Sequence edits in a minibinder against coenzyme PQQ synthesis protein D

The target is coenzyme PQQ synthesis protein D from Clostridium.

Target sequence: MLGYNTKVCQSKQIDTADLNGDKVMMNLDKGKYFALNSVGSHIWDMMIEEIYVKDLIKILLKEYNVNKKTCESNVLNYLGVLENEELITIK

Starting binder: HETLFERVVRLLDEFFEEFKRGESEVSILDFNRPPNRPGKPPLPPPGSLEARLLKLKIAITIFIAVLKERGASKEEVAEFKRLAEEGLKKVQ

Predicted complex (target, then binder):
């Protein structure tokens, strides 16, 4: 279950490229294609190495002027979407 | 059996066939994107020619990156780009 003490990391099987500054990516096994916005791309880059969800949120709270509860909810929802598409793995 | 180049060319051909059938999908996974954000171009309407061409450009960009990252030669990358441009002409 994805929560604050969960570690998240990019899946190793995902191919990526840059298109006009946004991450674009493909799951070759499923033939699915994805594009992320600049903030989503930043979050993606933070997961190159394993990171705790709580630490990822802490970094975002320092970088953006955003309410803590709103940031936590949006990050957990976003990471859930990425996990459902197998773009990230969790521990 | 199938080389990396052959696999990626086959995937390109499959993607063009799906595009002709209107079946190609690219998922936009935007973090917390508010409506009417300044500084971002609007996404083309779903199903429009512009949206379908964006999906083709995304796929071609990814295939080129895969070839380069996985050690395709400069000549293979150039040939792939030629095939992709031919395919783009045929669907337009």
């Amino acid at each position: 279950m994805l929560g604050y003490n969960t570690k998240v990391c990019q899946s190793k099987q995902i191919d990526t490229a840059d298109l006009n500054g946004d991450k674009v990516m493909m799951n070759l096994d499923k033939g699915k294609y994805f594009a992320l916005n600049s903030v989503g791309s930043h979050i993606w880059d933070m997961m190159i190495e394993e990171i705790y969800v709580k630490d990822l949120i802490k970094i975002l709270l320092k970088e953006y002027n955003v309410n803590k509860k709103t940031c936590e909810s949006n990050v957990l929802n976003y990471l859930g979407v990425l996990e459902n598409e197998e773009l990230i793995t969790i521990k | 059996h199938e080389t990396l180049f052959e696999r990626v060319v086959r995937l390109l051909d499959e993607f063009f066939e799906e595009f002709k059938r209107g079946e190609s999908e690219v998922s936009i996974l935007d973090f917390n994107r508010p409506p009417n954000r300044p500084g971002k171009p609007p996404l083309p309407p779903p199903g429009s020619l512009e949206a379908r061409l964006l999906k083709l450009k995304i796929a071609i960009t990814i295939f080129i990156a895969v070839l380069k990252e996985r050690g395709a030669s400069k000549e293979e990358v150039a040939e792939f780009k030629r095939l992709a441009e031919e395919g783009l002409k045929k669907v337009q």

All structures and binding outcomes here are predictions, with no measurements behind them.

Step 1. What does p.Ala59Trp + p.Phe63Leu do in the binder's second helix? The starting design has no reliably modelled placement, so its contacts are unknown.

Result: Predicted binding is weaker, and the start remains the parent sequence, the one to beat. The variant cannot be placed either, leaving the cause open.

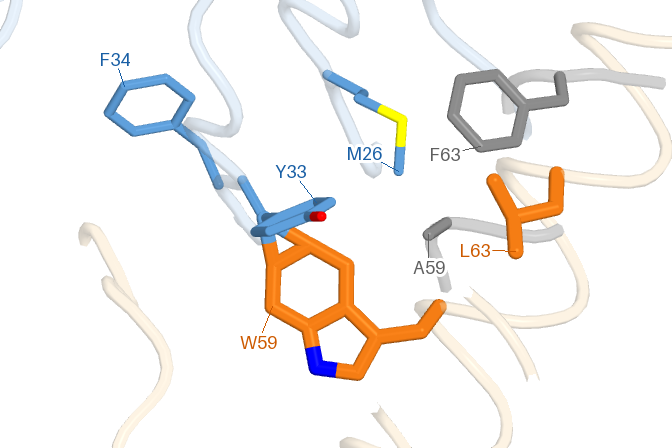
The p.Ala59Trp + p.Phe63Leu edits, with old side chains gray, new ones orange, and target Met26, Tyr33 and Phe34 blue. The close-ups each come from a single predicted structure, whose polar contacts are dashed; only those that persist from model to model count as bonds in the text.

Step 2. How does p.Arg7Lys + p.Phe31Pro fare, keeping a positive charge in the first helix and replacing an aromatic loop residue with proline?

Result: It is inferior by the score and is dropped. No dependable contacts are available to explain why.

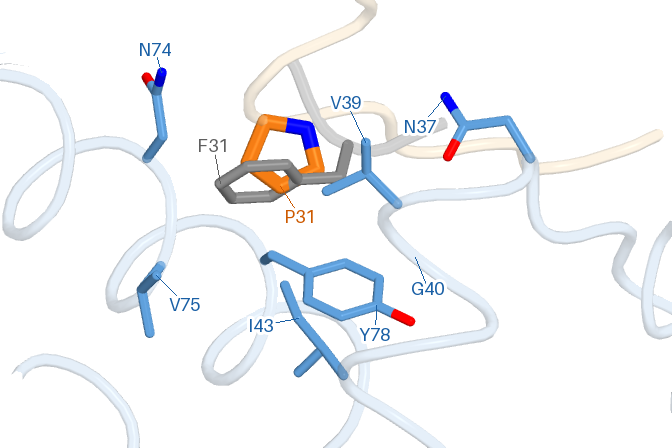
The p.Phe31Pro edit amid target Val39, Ile43, Val75 and Tyr78.

Step 3. What if both helices lose side-chain bulk through p.Phe15Ser + p.Ala65Gly?

Result: Predicted affinity decreases, so the parent sequence stays. The docking remains uncertain, though serine and glycine both form helices poorly and may loosen the fold.

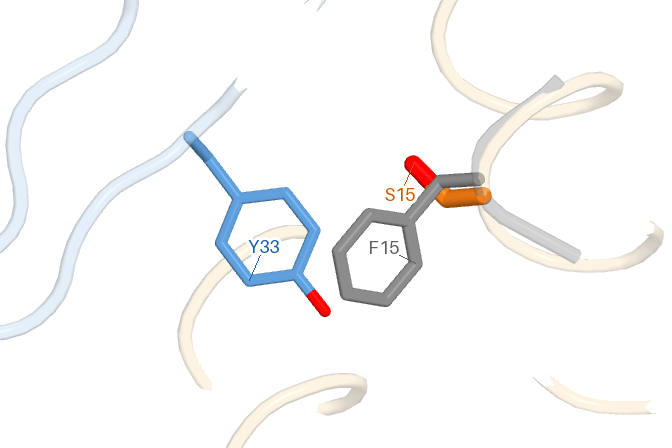
The p.Phe15Ser edit near target Tyr33, with the old binder overlaid on the new pose.

Step 4. Does p.Asp30Asn + p.Phe31Pro, removing a charge and an aromatic ring from the loop, help or hurt?

Result: This variant is less likely to bind, by the model, and is set aside. Without a settled pose, neither edit can be singled out.

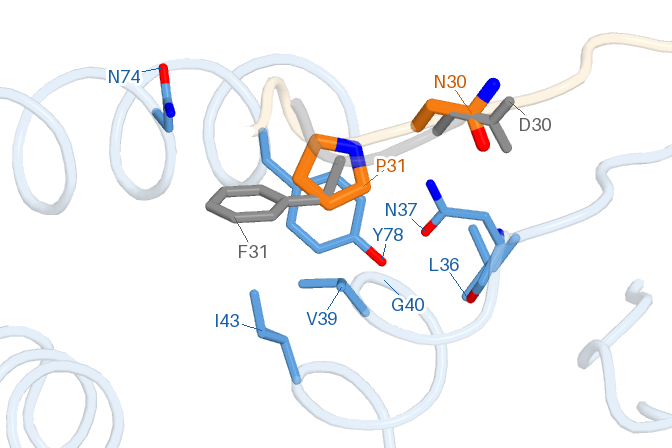
The p.Asp30Asn + p.Phe31Pro edits beside target Asn37, Val39 and Tyr78.

Step 5. What follows from p.Phe15Val + p.Lys40Arg, a smaller hydrophobic residue in the first helix and a different positive one in the loop?

Result: Predicted binding is stronger, and this becomes the parent sequence. The complex now has a credible pose. Binder Arg40 forms a salt bridge with target Asp22, hydrogen-bonds to the backbone of target Leu36 and rests against target Asn37. Binder Val15 only grazes target Tyr33. Either edit could be responsible.

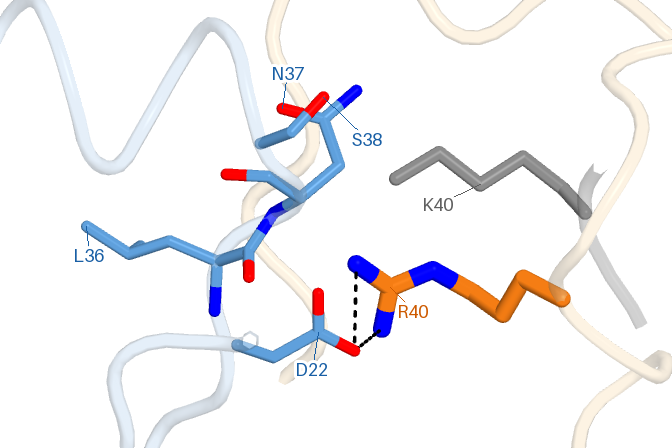
The p.Lys40Arg edit with target Asp22, Leu36 and Asn37.

Step 6. Binder Ala65, in the second helix, lies against target Ala17. What does the added bulk of p.Ala65Val do?

Result: The edit is predicted to destabilize the complex and is not kept. Valine still meets target Ala17, while binder Arg7 gains contact with target Leu28 and binder Val26 leaves target Phe34. A side chain that branches so near the backbone may suit this helical site less well.

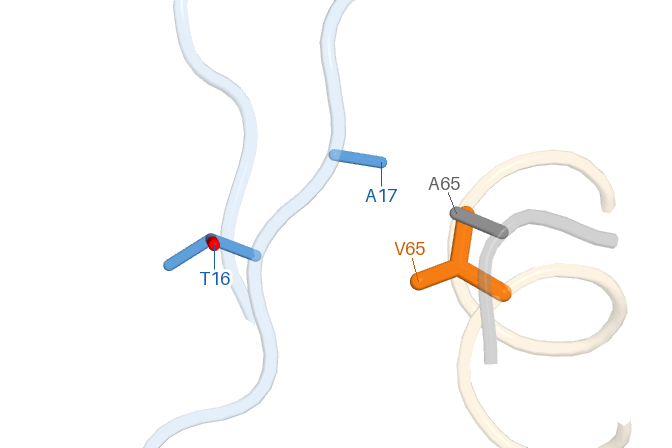
The p.Ala65Val edit opposite target Thr16 and Ala17.

Step 7. In the binder's loop, Asp30 touches target Asn37 and hydrogen-bonds to its backbone, while Glu69 in the second helix has no lasting partner. What comes of neutralizing both with p.Asp30Asn + p.Glu69Asn?

Result: Predicted affinity increases, and both edits are carried forward. Binder Asn30 stays against target Asn37 without the backbone bond, and binder Asn69 hydrogen-bonds to target Asp15. Replacing an acid with a hydrogen-bond donor near that aspartate plausibly helps, though the two edits are not separated.

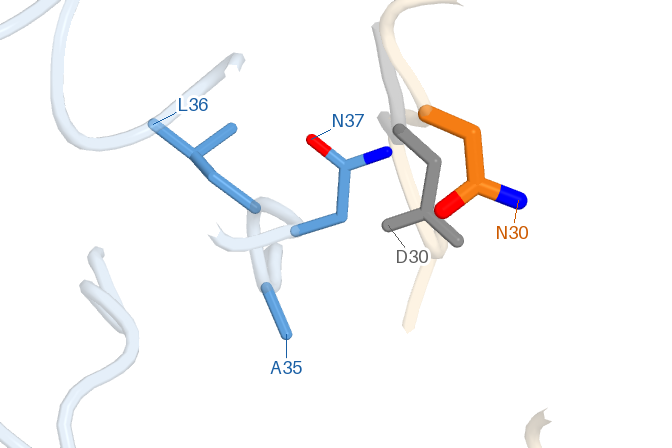
The p.Asp30Asn edit alongside target Ala35, Leu36 and Asn37.

Step 8. Binder Val15 now leans on target Tyr33. How does trimming it with p.Val15Ala turn out?

Result: The variant is superior by the score and becomes the parent sequence. Ala15 has no persistent target contact, but binder Ile28, Leu29 and Ile58 gain packing against target Ala35, Leu82 and Tyr33, respectively, as some other contacts with that tyrosine lapse. Alanine may favor the helix and let nearby segments settle.

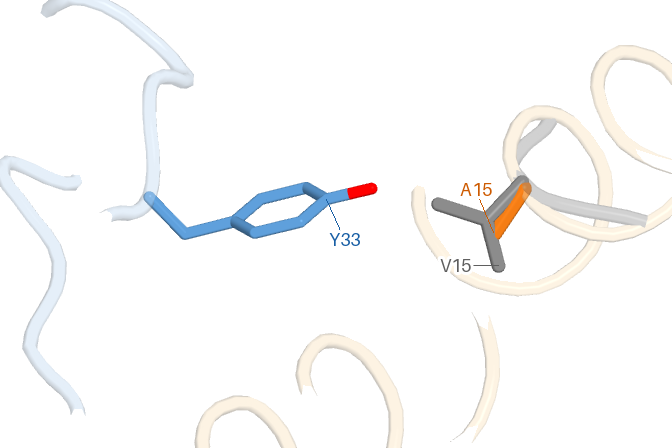
The p.Val15Ala edit next to target Tyr33.

Step 9. Binder Arg40 pairs with target Asp22, and binder Val66, in the second helix, nestles among target Asp15, Met26 and Leu28. What happens with p.Arg40Ile + p.Val66His?

Result: Predicted binding is much weaker, and the parent sequence stands. Binder Ile40 touches target Asn37 but cannot form the salt bridge. Binder His66 hydrogen-bonds to target Asp15 and gives up both hydrophobic partners. Either loss could matter.

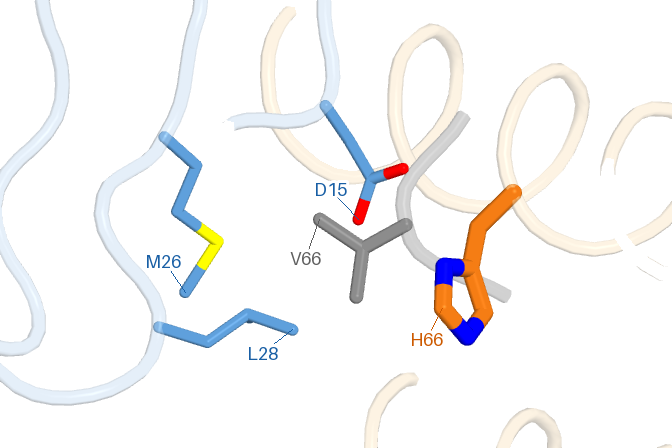
The p.Val66His edit with target Asp15, Met26 and Leu28.

Step 10. The binder's loop residue Val26 contacts target Tyr33 and Phe34. Its Ile62, a helical turn from Val66, spans target Asp15, Thr16, Val24, Met25, Met26 and Tyr33. How are the larger side chains of p.Val26Ile + p.Ile62Trp + p.Val66Lys received?

Result: By the model, binding is far less likely, and the edits are discarded. No reliable pose remains. Tryptophan may overfill the isoleucine's site, although lysine in a partly hydrophobic spot is also suspect.

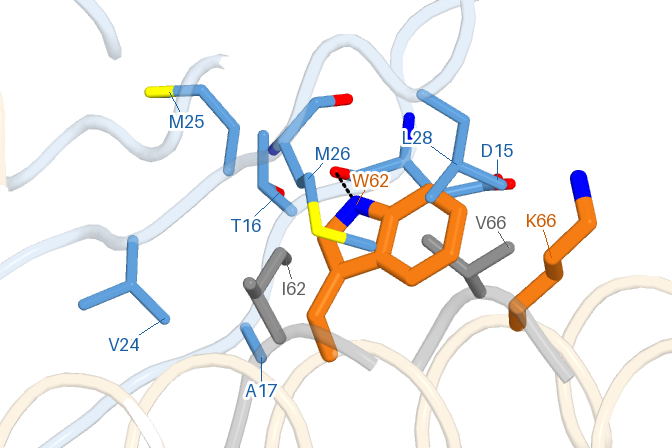
The p.Ile62Trp + p.Val66Lys edits facing target Asp15, Val24, Met26 and Leu28.

Step 11. In the second helix, binder Phe63 covers target Met26 and Tyr33. Binder Arg70 makes a salt bridge to target Asp15, bonds to the target's Gln13 backbone and touches its Leu28. Where does p.Phe63Leu + p.Arg70Pro lead?

Result: Predicted affinity decreases sharply, so neither edit stays. Binder Leu63 only brushes target Met26, and Pro70 keeps none of the arginine's contacts. Proline, lacking a backbone amide hydrogen, probably disturbs the helix too.

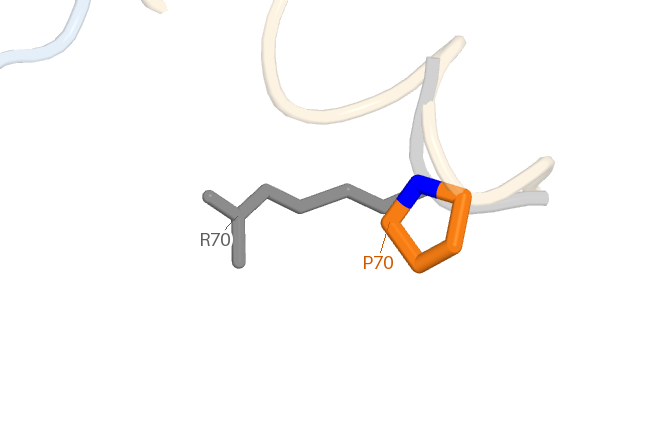
The p.Arg70Pro edit, with the old binder superposed on the new pose and no target residue near enough to draw.

Step 12. In the binder's loop, Ser27 touches target Phe34 and pairs backbones with target Ala35, while Arg33 lies on target Val39. What is the effect of changing both, along with Phe63, in p.Ser27Val + p.Arg33Glu + p.Phe63Lys?

Result: The trio is far inferior by the score and is rejected. Binder Val27 and Lys63 hydrogen-bond to target Tyr33, the former through the backbone, and binder Glu33 bonds to target Ser38. However, binder Ile28 and Leu29 lose packing on target Ala35 and Leu82. These contacts do not clearly explain so large a drop.

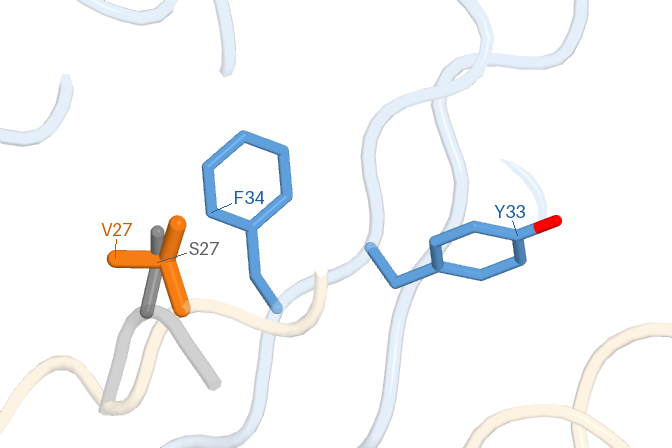
The p.Ser27Val edit beside target Tyr33 and Phe34.

Step 13. Binder Val26 meets target Tyr33 and Phe34, binder Asn30 now hydrogen-bonds to target Asn37, and binder Arg40 pairs with target Asp22. How does the loop respond to p.Val26Glu + p.Asn30Arg + p.Arg40Gln?

Result: Predicted binding is about the same, and the parent sequence is retained. Binder Glu26 loses the aromatic contacts, Arg30 still touches target Asn37, and Gln40 bonds to target Ser38. Gains elsewhere, including a backbone bond between binder Leu29 and target Asn37, may offset the losses.

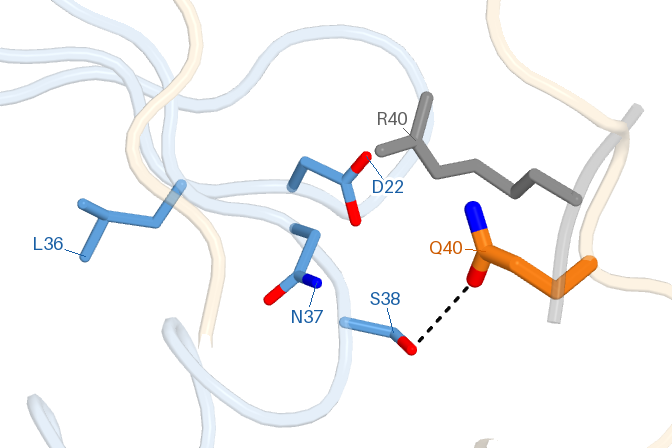
The p.Arg40Gln edit near target Asp22, Asn37 and Ser38.

Step 14. Binder Asn69 hydrogen-bonds to target Asp15. Does p.Asn69Asp, similar in shape but charged, make a difference?

Result: This single edit is predicted to destabilize the complex greatly, so asparagine stays. The bond disappears, and binder Asp69 scarcely reaches target Thr16. The likely reason is that aspartate cannot donate the hydrogen bond and repels the target's acid.

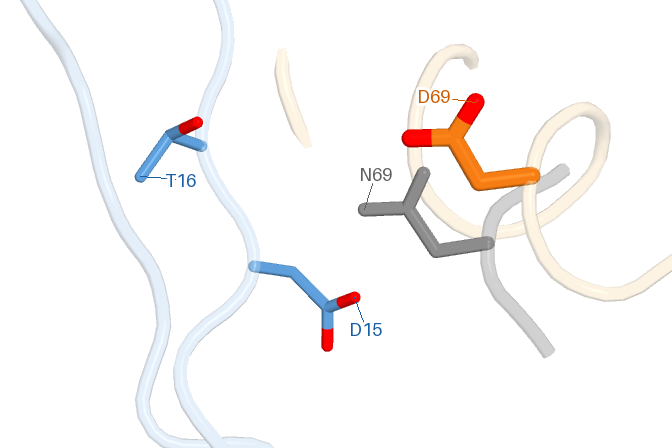
The p.Asn69Asp edit with target Asp15 and Thr16.

Step 15. The binder's loop residue Ile28 sits against target Ala35, and its Phe63 against target Met26 and Tyr33. What does shortening both through p.Ile28Val + p.Phe63Ala bring?

Result: Much weaker predicted binding leaves the parent sequence in place. Binder Val28 hardly reaches target Ala35, and Ala63 has no consistent partner. Lost packing at either site may account for this.

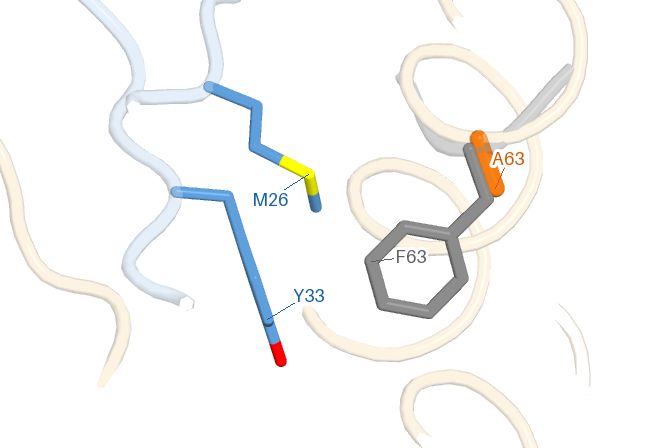
The p.Phe63Ala edit opposite target Met26 and Tyr33.

Step 16. Binder Asn32, in the loop, skims target Asn74, while binder Val66 contacts target Asp15, Met26 and Leu28. What about p.Asn32Asp + p.Val66Met?

Result: Predicted affinity decreases steeply, and the pair is dropped. Binder Asp32 remains at the margin, and Met66 keeps only target Asp15. Hydrophobic character without valine's compact shape may be insufficient, though the new charge could also contribute.

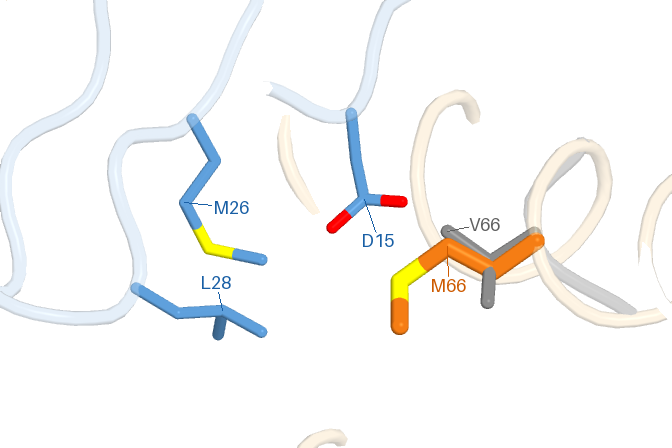
The p.Val66Met edit with target Asp15, Met26 and Leu28, the old binder overlaid on the new pose.

Step 17. The binder's loop residue Ser24 has no regular partner, its Arg40 pairs with target Asp22, and its Phe63 lies over target Met26 and Tyr33. How does p.Ser24Leu + p.Arg40Lys + p.Phe63Gln compare?

Result: The variant is more likely to bind, by the model, and becomes the parent sequence. Binder Lys40 keeps the salt bridge and adds a bond to the backbone of target Asn20. Binder Gln63 hydrogen-bonds to target Tyr33, which binder Leu24 lightly touches. The polar contacts may outweigh lost packing, but no edit can take sole credit.

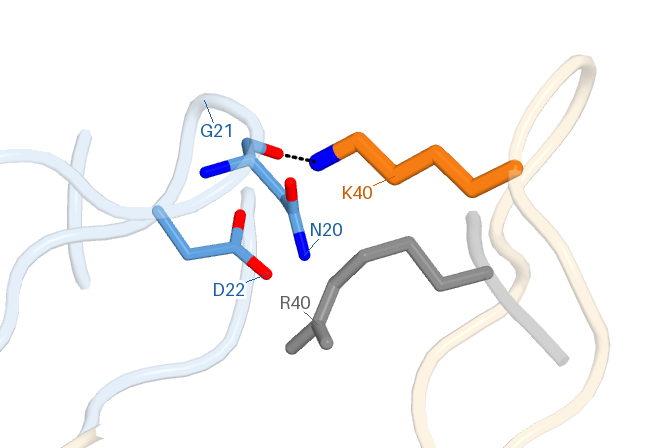
The p.Arg40Lys edit with target Asn20, Gly21 and Asp22, the old binder superposed on the new pose.

Step 18. Binder Ser27 now pairs backbones with target Tyr33 and Ala35, and binder Val66 touches target Asp15 and Leu28. What changes with p.Ser27Asp + p.Val66Ser?

Result: Predicted binding is weaker, and the edits are not adopted. Binder Asp27 preserves the pairing but sits near target Glu85, a likely repulsion. Binder Ser66 leaves target Leu28 and bonds to target Asp15, while binder Asn69 loses its own bond there, so the new bond may merely replace another.

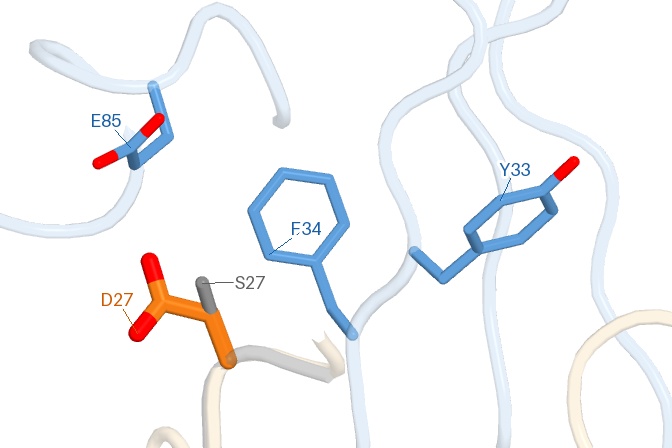
The p.Ser27Asp edit near target Tyr33, Phe34 and Glu85.

The best design overall comes from step 17, with far stronger predicted binding than the start. It carries p.Phe15Ala + p.Ser24Leu + p.Asp30Asn + p.Phe63Gln + p.Glu69Asn.

Final binder: HETLFERVVRLLDEAFEEFKRGELEVSILNFNRPPNRPGKPPLPPPGSLEARLLKLKIAITIQIAVLKNRGASKEEVAEFKRLAEEGLKKVQ

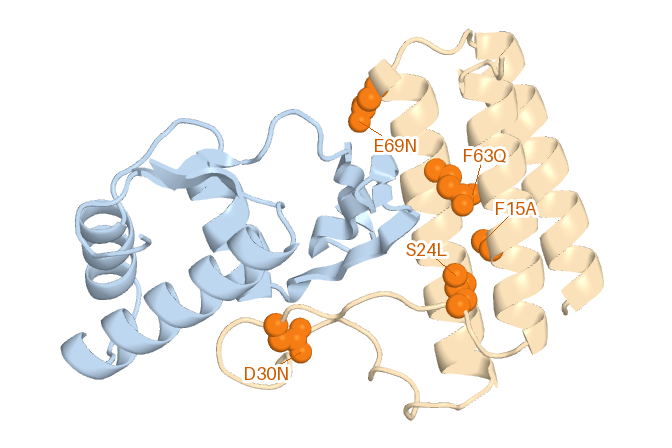
The whole final complex, with the target pale blue, the binder pale orange and side chains that differ from the start as orange spheres.

What, then, does this target want? In the binder's loop, the predictions favor backbone pairing from Ser27 and Leu29 to the target strand at Tyr33 and Ala35. They place aromatic binder Phe31 against target Val39, Ile43, Val75 and Tyr78. Lysine or arginine at binder position 40 complements target Asp22, although one glutamine variant holds level.

Along the binder's second helix, the predictions favor hydrophobic Ile58, Ile62 and Val66 over the target surface around Leu19, Val24, Met26 and Leu28. Binder Gln63 offers target Tyr33 a neutral hydrogen-bonding partner, while binder Asn69 and Arg70 offer target Asp15 a donor and a positive charge. Alanine is preferred to valine at binder positions 15 and 65.

The clearest thing to avoid is an acid at binder position 69. With less certainty, because the edits come in combinations, the predictions also disfavor proline at 31 or 70, tryptophan at 62, and every tested replacement of binder Val66.